# Substitutions in a minibinder against a Parabacteroides LanC family protein

The target is a lanthionine synthetase LanC family protein from Parabacteroides, or possibly one domain of it.

Target sequence: MERMKTFSFEQKMVHHLILKSPLIEDLGLFHGKMGIALFFFEYGRSTGCDVYTDIAEELLDDIWALIHTELSFRFDSGLSGIGWGIEYLLQNCFISGDGNEVCEEMDRVIMQTDLCRLDDLRLDTGLEGIFYYVSARMQGAASQKNPLPFDRRYREDLHHINSFFDMDDLDAFYNRYPVSVSPFLSSALLTEETFVSASLGLKDGLSGFLLKQQIQRL

Starting binder sequence: MSRDEEIKEEADEIIIEFFKRFYPDIDDDVLDEIFDGGSSSRPGNSKYWDQIEKSYDRLLRAMRRESE

Predicted complex (target, then binder):
Amino acid sequence: MERMKTFSFEQKMVHHLILKSPLIEDLGLFHGKMGIALFFFEYGRSTGCDVYTDIAEELLDDIWALIHTELSFRFDSGLSGIGWGIEYLLQNCFISGDGNEVCEEMDRVIMQTDLCRLDDLRLDTGLEGIFYYVSARMQGAASQKNPLPFDRRYREDLHHINSFFDMDDLDAFYNRYPVSVSPFLSSALLTEETFVSASLGLKDGLSGFLLKQQIQRL
Amino acid sequence: MSRDEEIKEEADEIIIEFFKRFYPDIDDDVLDEIFDGGSSSRPGNSKYWDQIEKSYDRLLRAMRRESE
Repeated sequence: MERMKTFSFEQKMVHHLILKSPLIEDLGLFHGKMGIALFFFEYGRSTGCDVYTDIAEELLDDIWALIHTELSFRFDSGLSGIGWGIEYLLQNCFISGDGNEVCEEMDRVIMQTDLCRLDDLRLDTGLEGIFYYVSARMQGAASQKNPLPFDRRYREDLHHINSFFDMDDLDAFYNRYPVSVSPFLSSALLTEETFVSASLGLKDGLSGFLLKQQIQRL
Repeated sequence: MSRDEEIKEEADEIIIEFFKRFYPDIDDDVLDEIFDGGSSSRPGNSKYWDQIEKSYDRLLRAMRRESE
């Protein structure tokens, strides 16, 4: 059967994301719904097509319906990455709301981590991801003129273990752990023949590939 | 056939091929019911029904907007 339509490579990838995103169980930033939602918010803004913004908002609704405090603190698939994504969306004006209220439970779960005893230093699963979360939350609270999150003892632990963290001057810490997707995007190589087999996420997946191409066009 | 009907037929074909390719256990009758409106009956044990409806709705909305 012959059809008159053809879709660009970009359209095929976007359609594939749309089709698979309801089936993804991972809620997180790197491999799940939060990262895909970030892509669609950016895509909706860059294209001026509110259908993509609507899809992003529906993905965010799915996250809120399924999120629970038993999720791990992990940055890749858990609460710190989801919370980082929320702050990204707030600070870029994709969504509105009080960051301290929205992230209150996530801040509490993150503060349960004993920073001085955690020996996992990695981005995806350990301290590096926590530092990205803390930086995003504190920048967000400051920009909204809210009280800074995290209690005094947690901040003292941060100061002890992270040389960039200093309550007298947070600029170095904020510059080291920016509220930007660029540090998380990798050089995924995708083609018309390979994209259907790719993962969907922000890190090493289709959302990240598409988002990186958009950033490079600007 | 109207432009909207043409877009719907294109979306139907894309989603059928997608689900047959990636989820070969899905019943052809379930897919056909979604495309016929899906209002008459819903398979009680189809584990993909809600996700298929979301995928179909989102794809169709996107393709309609893209054609404007």

All structures and binding outcomes here are predictions from a modeled interface, not measurements.

## Helix 3 and helix 1 of the binder

In this binder, Arg65Phe is predicted not to alter binding. Arg65, on helix 3, lies against target Cys49 and Val51 and forms a salt bridge with Asp50. The phenylalanine keeps Cys49 and reaches target Thr47, so ring packing may make up for the lost charge pair. The starting design is retained.

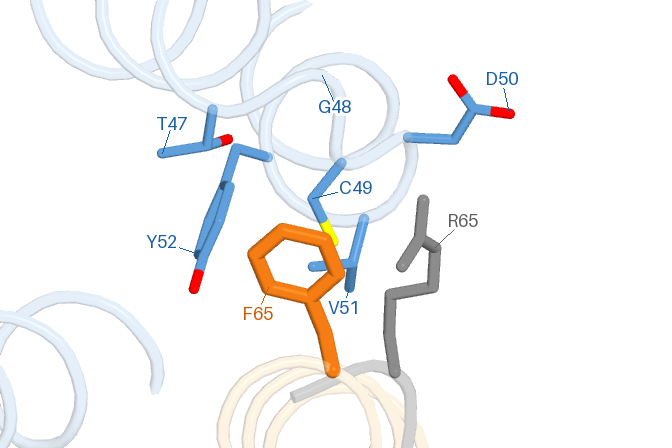
Arg65Phe beside target Thr47 through Tyr52, with the old side chain in gray, the new one in orange and target residues in blue. Each close-up shows one of several predicted models, with close polar atoms joined by dashes; the text goes by what most predictions agree on, which may be fewer bonds.

For Glu6Lys, the predicted call is no effect on binding. Glu6, on helix 1, has no stable target partner, and the lysine only grazes target Glu2, which probably leaves the charge reversal little to act on.

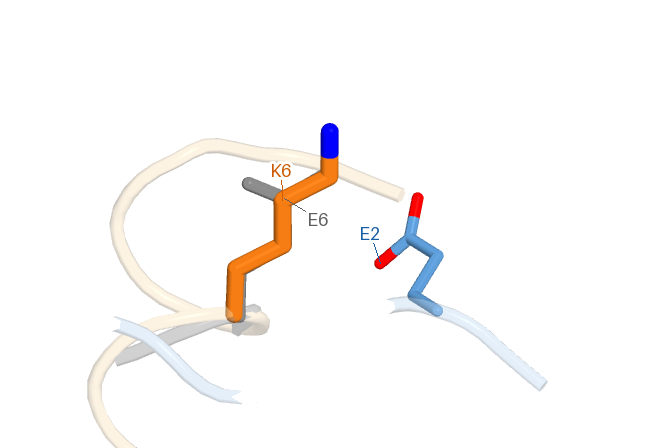
Glu6Lys near target Glu2.

What Phe18Ser/Glu66Asp does to predicted binding is weaken it greatly. On helix 1, Phe18 covers target Leu19 and Lys20, while serine reaches only Leu19. On helix 3, aspartate preserves the hydrogen bonds from position 66 to target His15 and Tyr52 and adds contacts with Phe7 and Gln11. Binder Ile14, Phe22 and Leu59 each lose a packing partner. Poorer hydrophobic packing is a plausible cause, but neither substitution can be blamed alone.

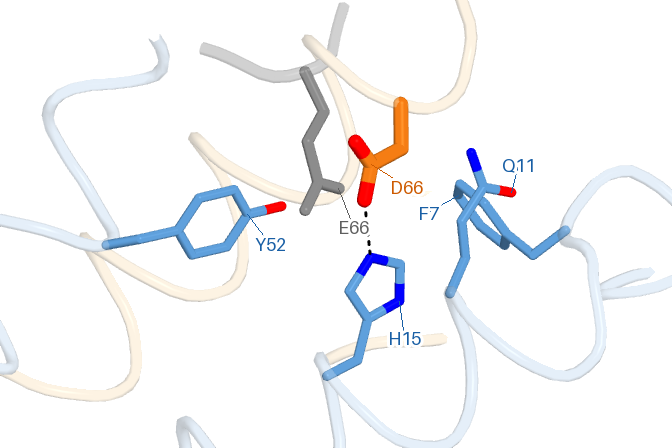
Glu66Asp among target Phe7, Gln11, His15 and Tyr52.

The computed binding change for Arg65Leu is a large decrease. The arginine's contacts with target Cys49, Asp50 and Val51 have no clear replacement, because the leucine cannot be placed reliably. The cause is uncertain, since phenylalanine removes the same charge without a penalty.

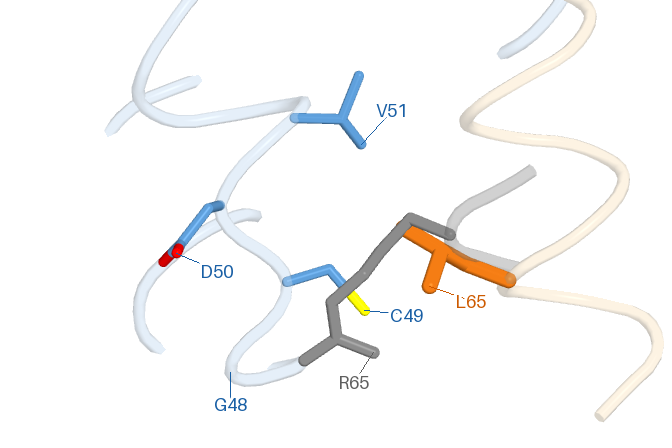
Arg65Leu beside target Gly48, Cys49, Asp50 and Val51.

## The acidic patch around target Glu58

The call for Ile15Met/Arg58Glu is that predicted binding is down. On helix 1, methionine touches target Leu19 just as isoleucine does. On helix 3, Arg58 forms salt bridges with target Glu58 and Asp62, whereas the new glutamate, still resting on target Ile55, puts a negative charge near target Glu58. Repulsion is a likely contributor, though it is not tested separately.

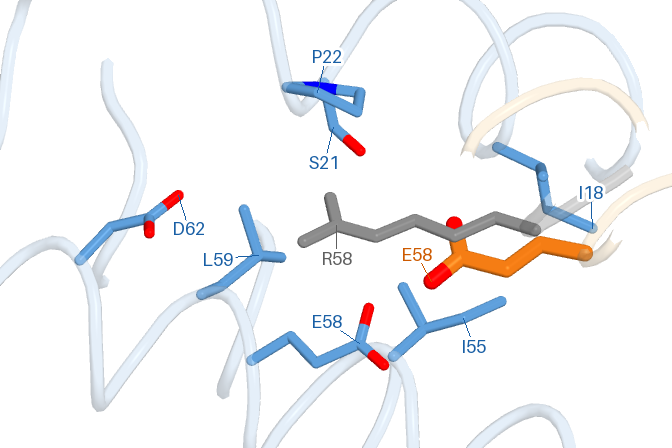
Arg58Glu facing target Ile55, Glu58 and Asp62.

For the Arg61Lys variant, modeled binding shows a loss relative to the best design so far, still the starting sequence. Arg61, on helix 3, pairs with target Glu58. Lysine instead lies against target Val51, and binder Ile15 loses contact with target Leu19. A positive charge alone seems insufficient here, perhaps because lysine lacks arginine's reach and broad hydrogen-bonding group.

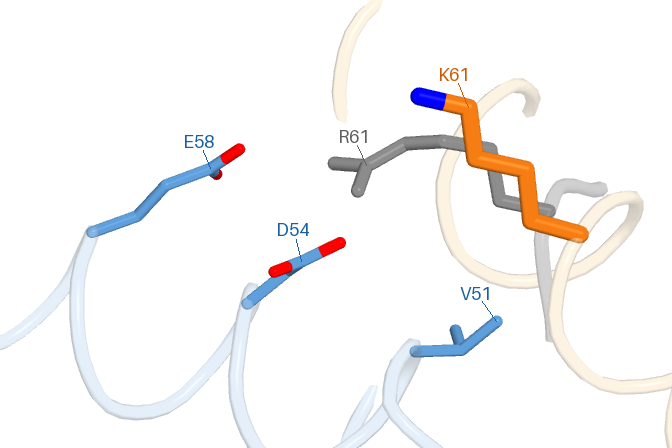
Arg61Lys with target Val51, Asp54 and Glu58.

In this binder, Arg58Tyr leaves expected binding about the same and is not kept. The tyrosine gives up the arginine's salt bridges, but spreads over target Val51, Asp54 and Ile55 and hydrogen-bonds to Glu58. Binder Lys54 also switches its salt bridge from target Asp62 to Glu58. These gains and losses appear to balance.

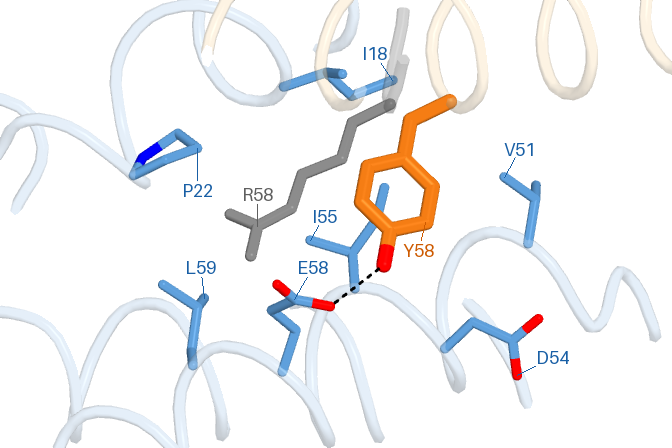
Arg58Tyr against target Val51, Asp54, Ile55 and Glu58.

## The target's N-terminal loop and adjoining helix

For Ser67Gln, the predicted call is enhanced binding. Ser67, at the end of helix 3, makes no lasting target contact. The longer glutamine reaches Met4, Lys5 and Phe7 in the target's N-terminal loop and hydrogen-bonds to the Lys5 backbone. Binder Arg3 also gains contacts with target Glu2 and Met4. This added hold on the loop seems to outweigh contacts lost by binder Ile14 and Lys54, and the variant becomes the best design so far.

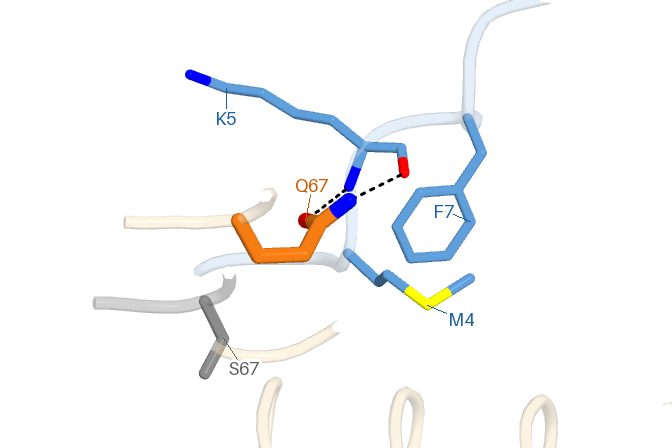
Ser67Gln beside target Met4, Lys5 and Phe7.

What Phe18Val does to predicted binding is leave it as is, so Phe18 stays. The ring touches target Leu19, Lys20 and Leu23, and valine keeps the first two. Binder Ile14 picks up target His16 and Leu19, which may help a smaller hydrophobic residue suffice.

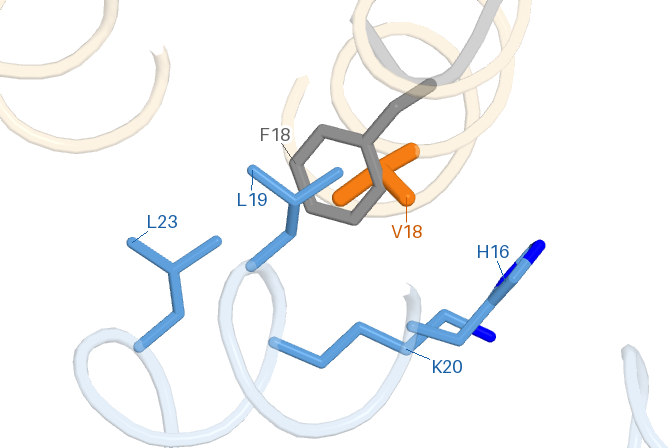
Phe18Val with target His16, Leu19, Lys20 and Leu23.

The computed binding change for Arg3Leu/Phe22Glu is an increase. At the start of helix 1, leucine loses the arginine's salt bridge to target Glu2 and its contact with target Arg3, but still lies against Glu2 and Met4. At the other end, Phe22's packing with target His16 and Lys20 gives way to a glutamate that forms a salt bridge with Lys20. The new charge pair may help, as may removing a positive charge beside target Arg3. Their effects cannot be separated, and both substitutions are carried forward.

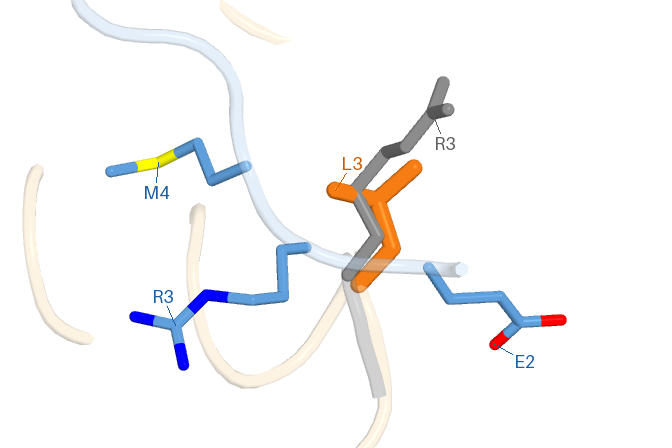
Binder substitution Arg3Leu beside target Glu2, Arg3 and Met4.

## The outer edge of helix 3 and the start of helix 1

In this binder, Arg58Phe is not expected to alter binding, and the arginine stays. The ring loses the salt bridge to target Glu58 but keeps the packing with Ile55 and Glu58 and adds Asp54. As with tyrosine, a broad aromatic surface seems able to stand in for the charge.

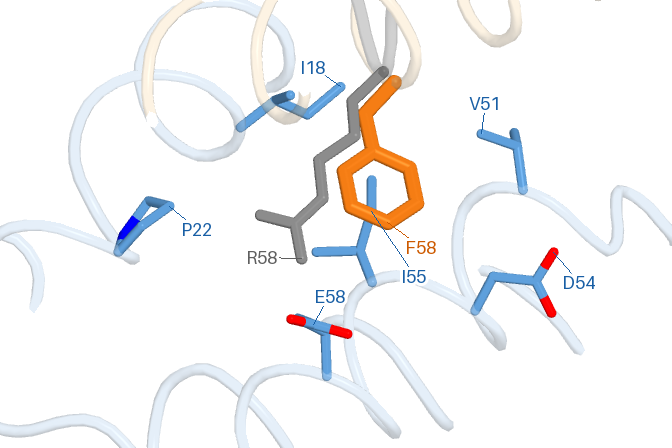
Arg58Phe against target Asp54, Ile55 and Glu58.

For Ile7Arg, the predicted call is reduced binding. Ile7, on helix 1, rests on target Met4, whereas arginine merely brushes Lys5. Binder Leu3 also loses target Glu2 and Met4, and binder Glu6 loses its hydrogen bond to the Met4 backbone. The isoleucine probably helps seat this part of the loop against the helix.

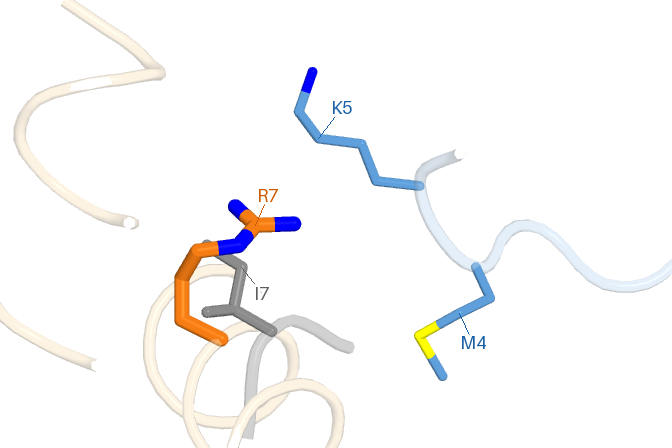
Ile7Arg near target Met4 and Lys5.

What Asp57Glu does to modeled binding is leave it about level, and it is not adopted. Neither acid at this helix 3 position contacts the target consistently, so the extra methylene appears to offer nothing.

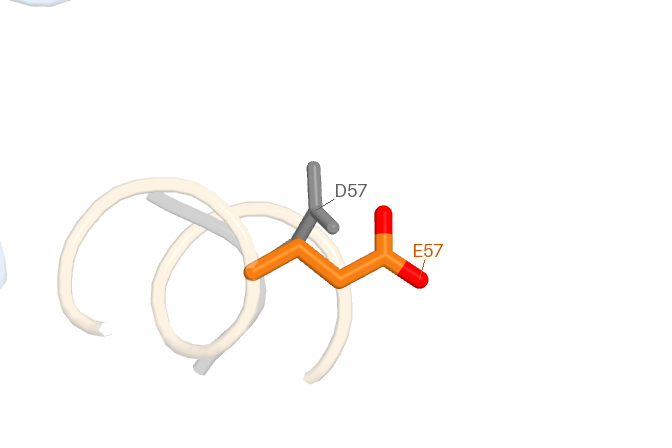
Asp57Glu, with no target residue close enough to be drawn.

The computed binding change for Arg65Phe, now made on the current best design so far, is again essentially none. The ring trades the salt bridge with target Asp50 for contact with Thr47 while keeping Cys49, apparently another even exchange.

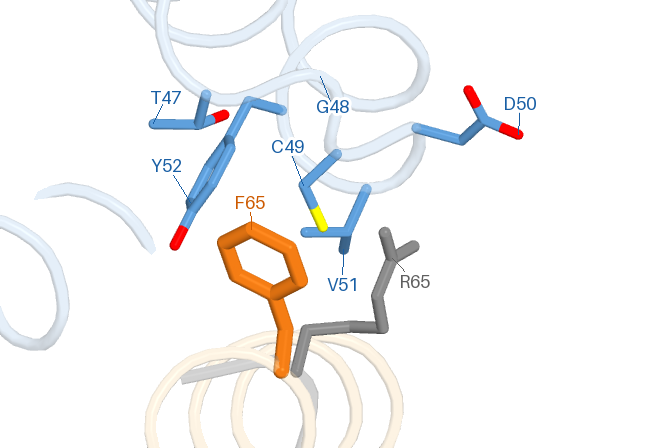
Arg65Phe with target Thr47, Cys49, Asp50 and their neighbors.

The call for Arg65Lys is that predicted binding is flat, so Arg65 remains. Lysine stays against target Cys49 but does not pair with Asp50. Together with the phenylalanine results, this suggests the salt bridge is dispensable.

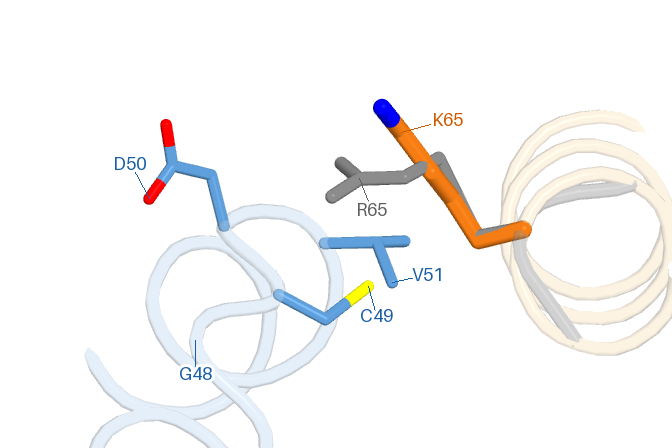
Arg65Lys beside target Gly48, Cys49, Asp50 and Val51.

## Target Leu19 and the flanks of the site

For the Ile15Leu/Gln67Asn variant, modeled binding shows a loss relative to the best design so far. Leucine preserves the contact with target Leu19. Asparagine, one methylene shorter than glutamine, keeps the backbone hydrogen bond and packing with target Lys5 but no longer reaches Met4 or Phe7. That lost packing may explain the decline, although the leucine could contribute.

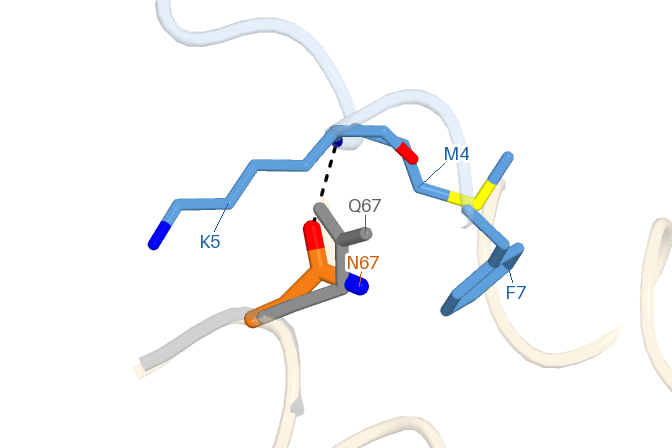
Gln67Asn beside target Met4, Lys5 and Phe7.

In this binder, Ile15Ala is predicted to boost binding. Isoleucine sits against target Leu19, which alanine scarcely reaches. Instead, binder Phe19 now meets Leu19, while binder Phe18 gains target His16 and binder Glu22 shifts its packing from target Lys20 to Leu23. The small side chain may let its neighbors settle more favorably on the target helix. This variant becomes the best design so far.

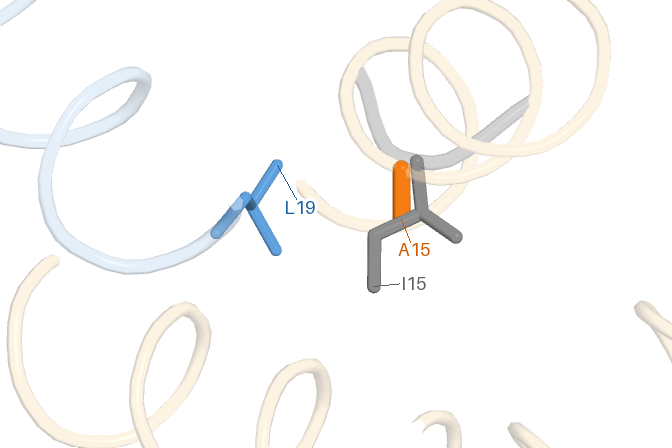
Ile15Ala next to target Leu19.

For Glu10Val/Arg58Phe, the predicted call is no change in binding, and neither substitution is kept. On helix 1, valine touches target Met4 as the glutamate does. The phenylalanine again exchanges the salt bridge with target Glu58 for added contact with Asp54. Elsewhere, binder Glu6 loses its hydrogen bond to the backbone of target Met4, perhaps offset by a new one from binder Arg65 to the backbone of target Gly48.

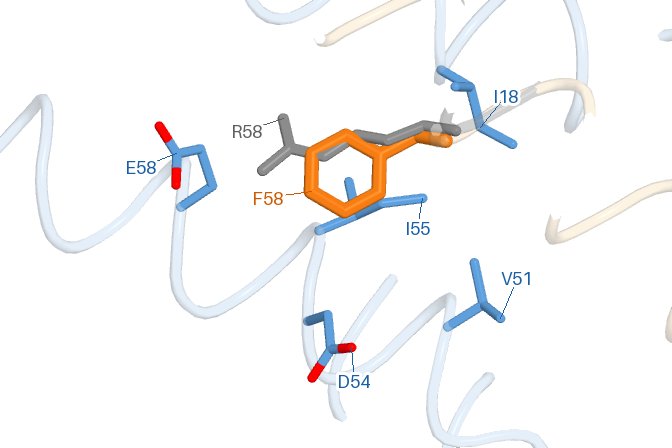
Arg58Phe among target Ile18, Val51, Asp54, Ile55 and Glu58.

## The whole interface

The best design overall is Arg3Leu/Ile15Ala/Phe22Glu/Ser67Gln. It is predicted to bind far better than the starting design, and its interface is modeled with confidence.

Final binder sequence: MSLDEEIKEEADEIAIEFFKREYPDIDDDVLDEIFDGGSSSRPGNSKYWDQIEKSYDRLLRAMRREQE

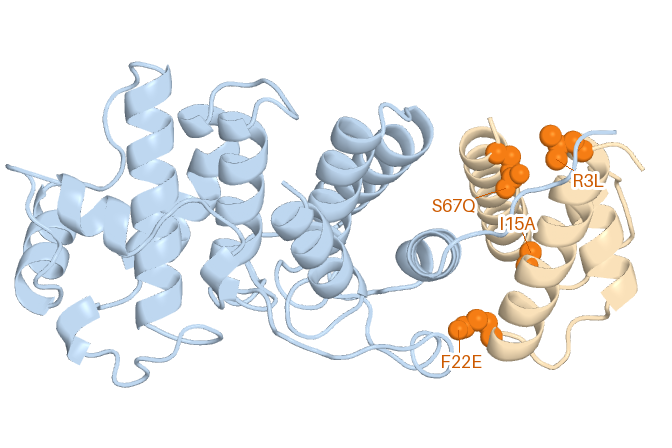
The final complex, with the target in pale blue, the binder in pale orange and the side chains that differ from the start as orange spheres.

The predictions favor a binder that holds the target's N-terminal loop with both helices. Binder Leu3, Glu6, Ile7 and Glu10 gather around target Met4, with hydrophobic isoleucine preferred over arginine at position 7. Position 67 favors glutamine, which is long enough to touch target Met4 and Phe7 while hydrogen-bonding to the Lys5 backbone.

Around target His15 and Leu19, the modeled interface rests on hydrophobic binder residues Phe18, Phe19, Leu59 and Met63, with valine tolerated at 18 and small alanine favored at 15. At the margins, binder Glu22 pairs with target Lys20, and binder Glu66 hydrogen-bonds to target His15 and Tyr52.

The target's acidic patch is met by binder Lys54, Arg58, Arg61 and Arg65. Position 61 favors arginine over lysine, while 58 also accepts tyrosine or phenylalanine and 65 accepts lysine or phenylalanine.

The predictions argue directly against Ile7Arg, Arg61Lys and, with an uncertain structure, Arg65Leu. Serine at 18, glutamate at 58 and asparagine at 67 also look best avoided, though each is seen only alongside a second substitution.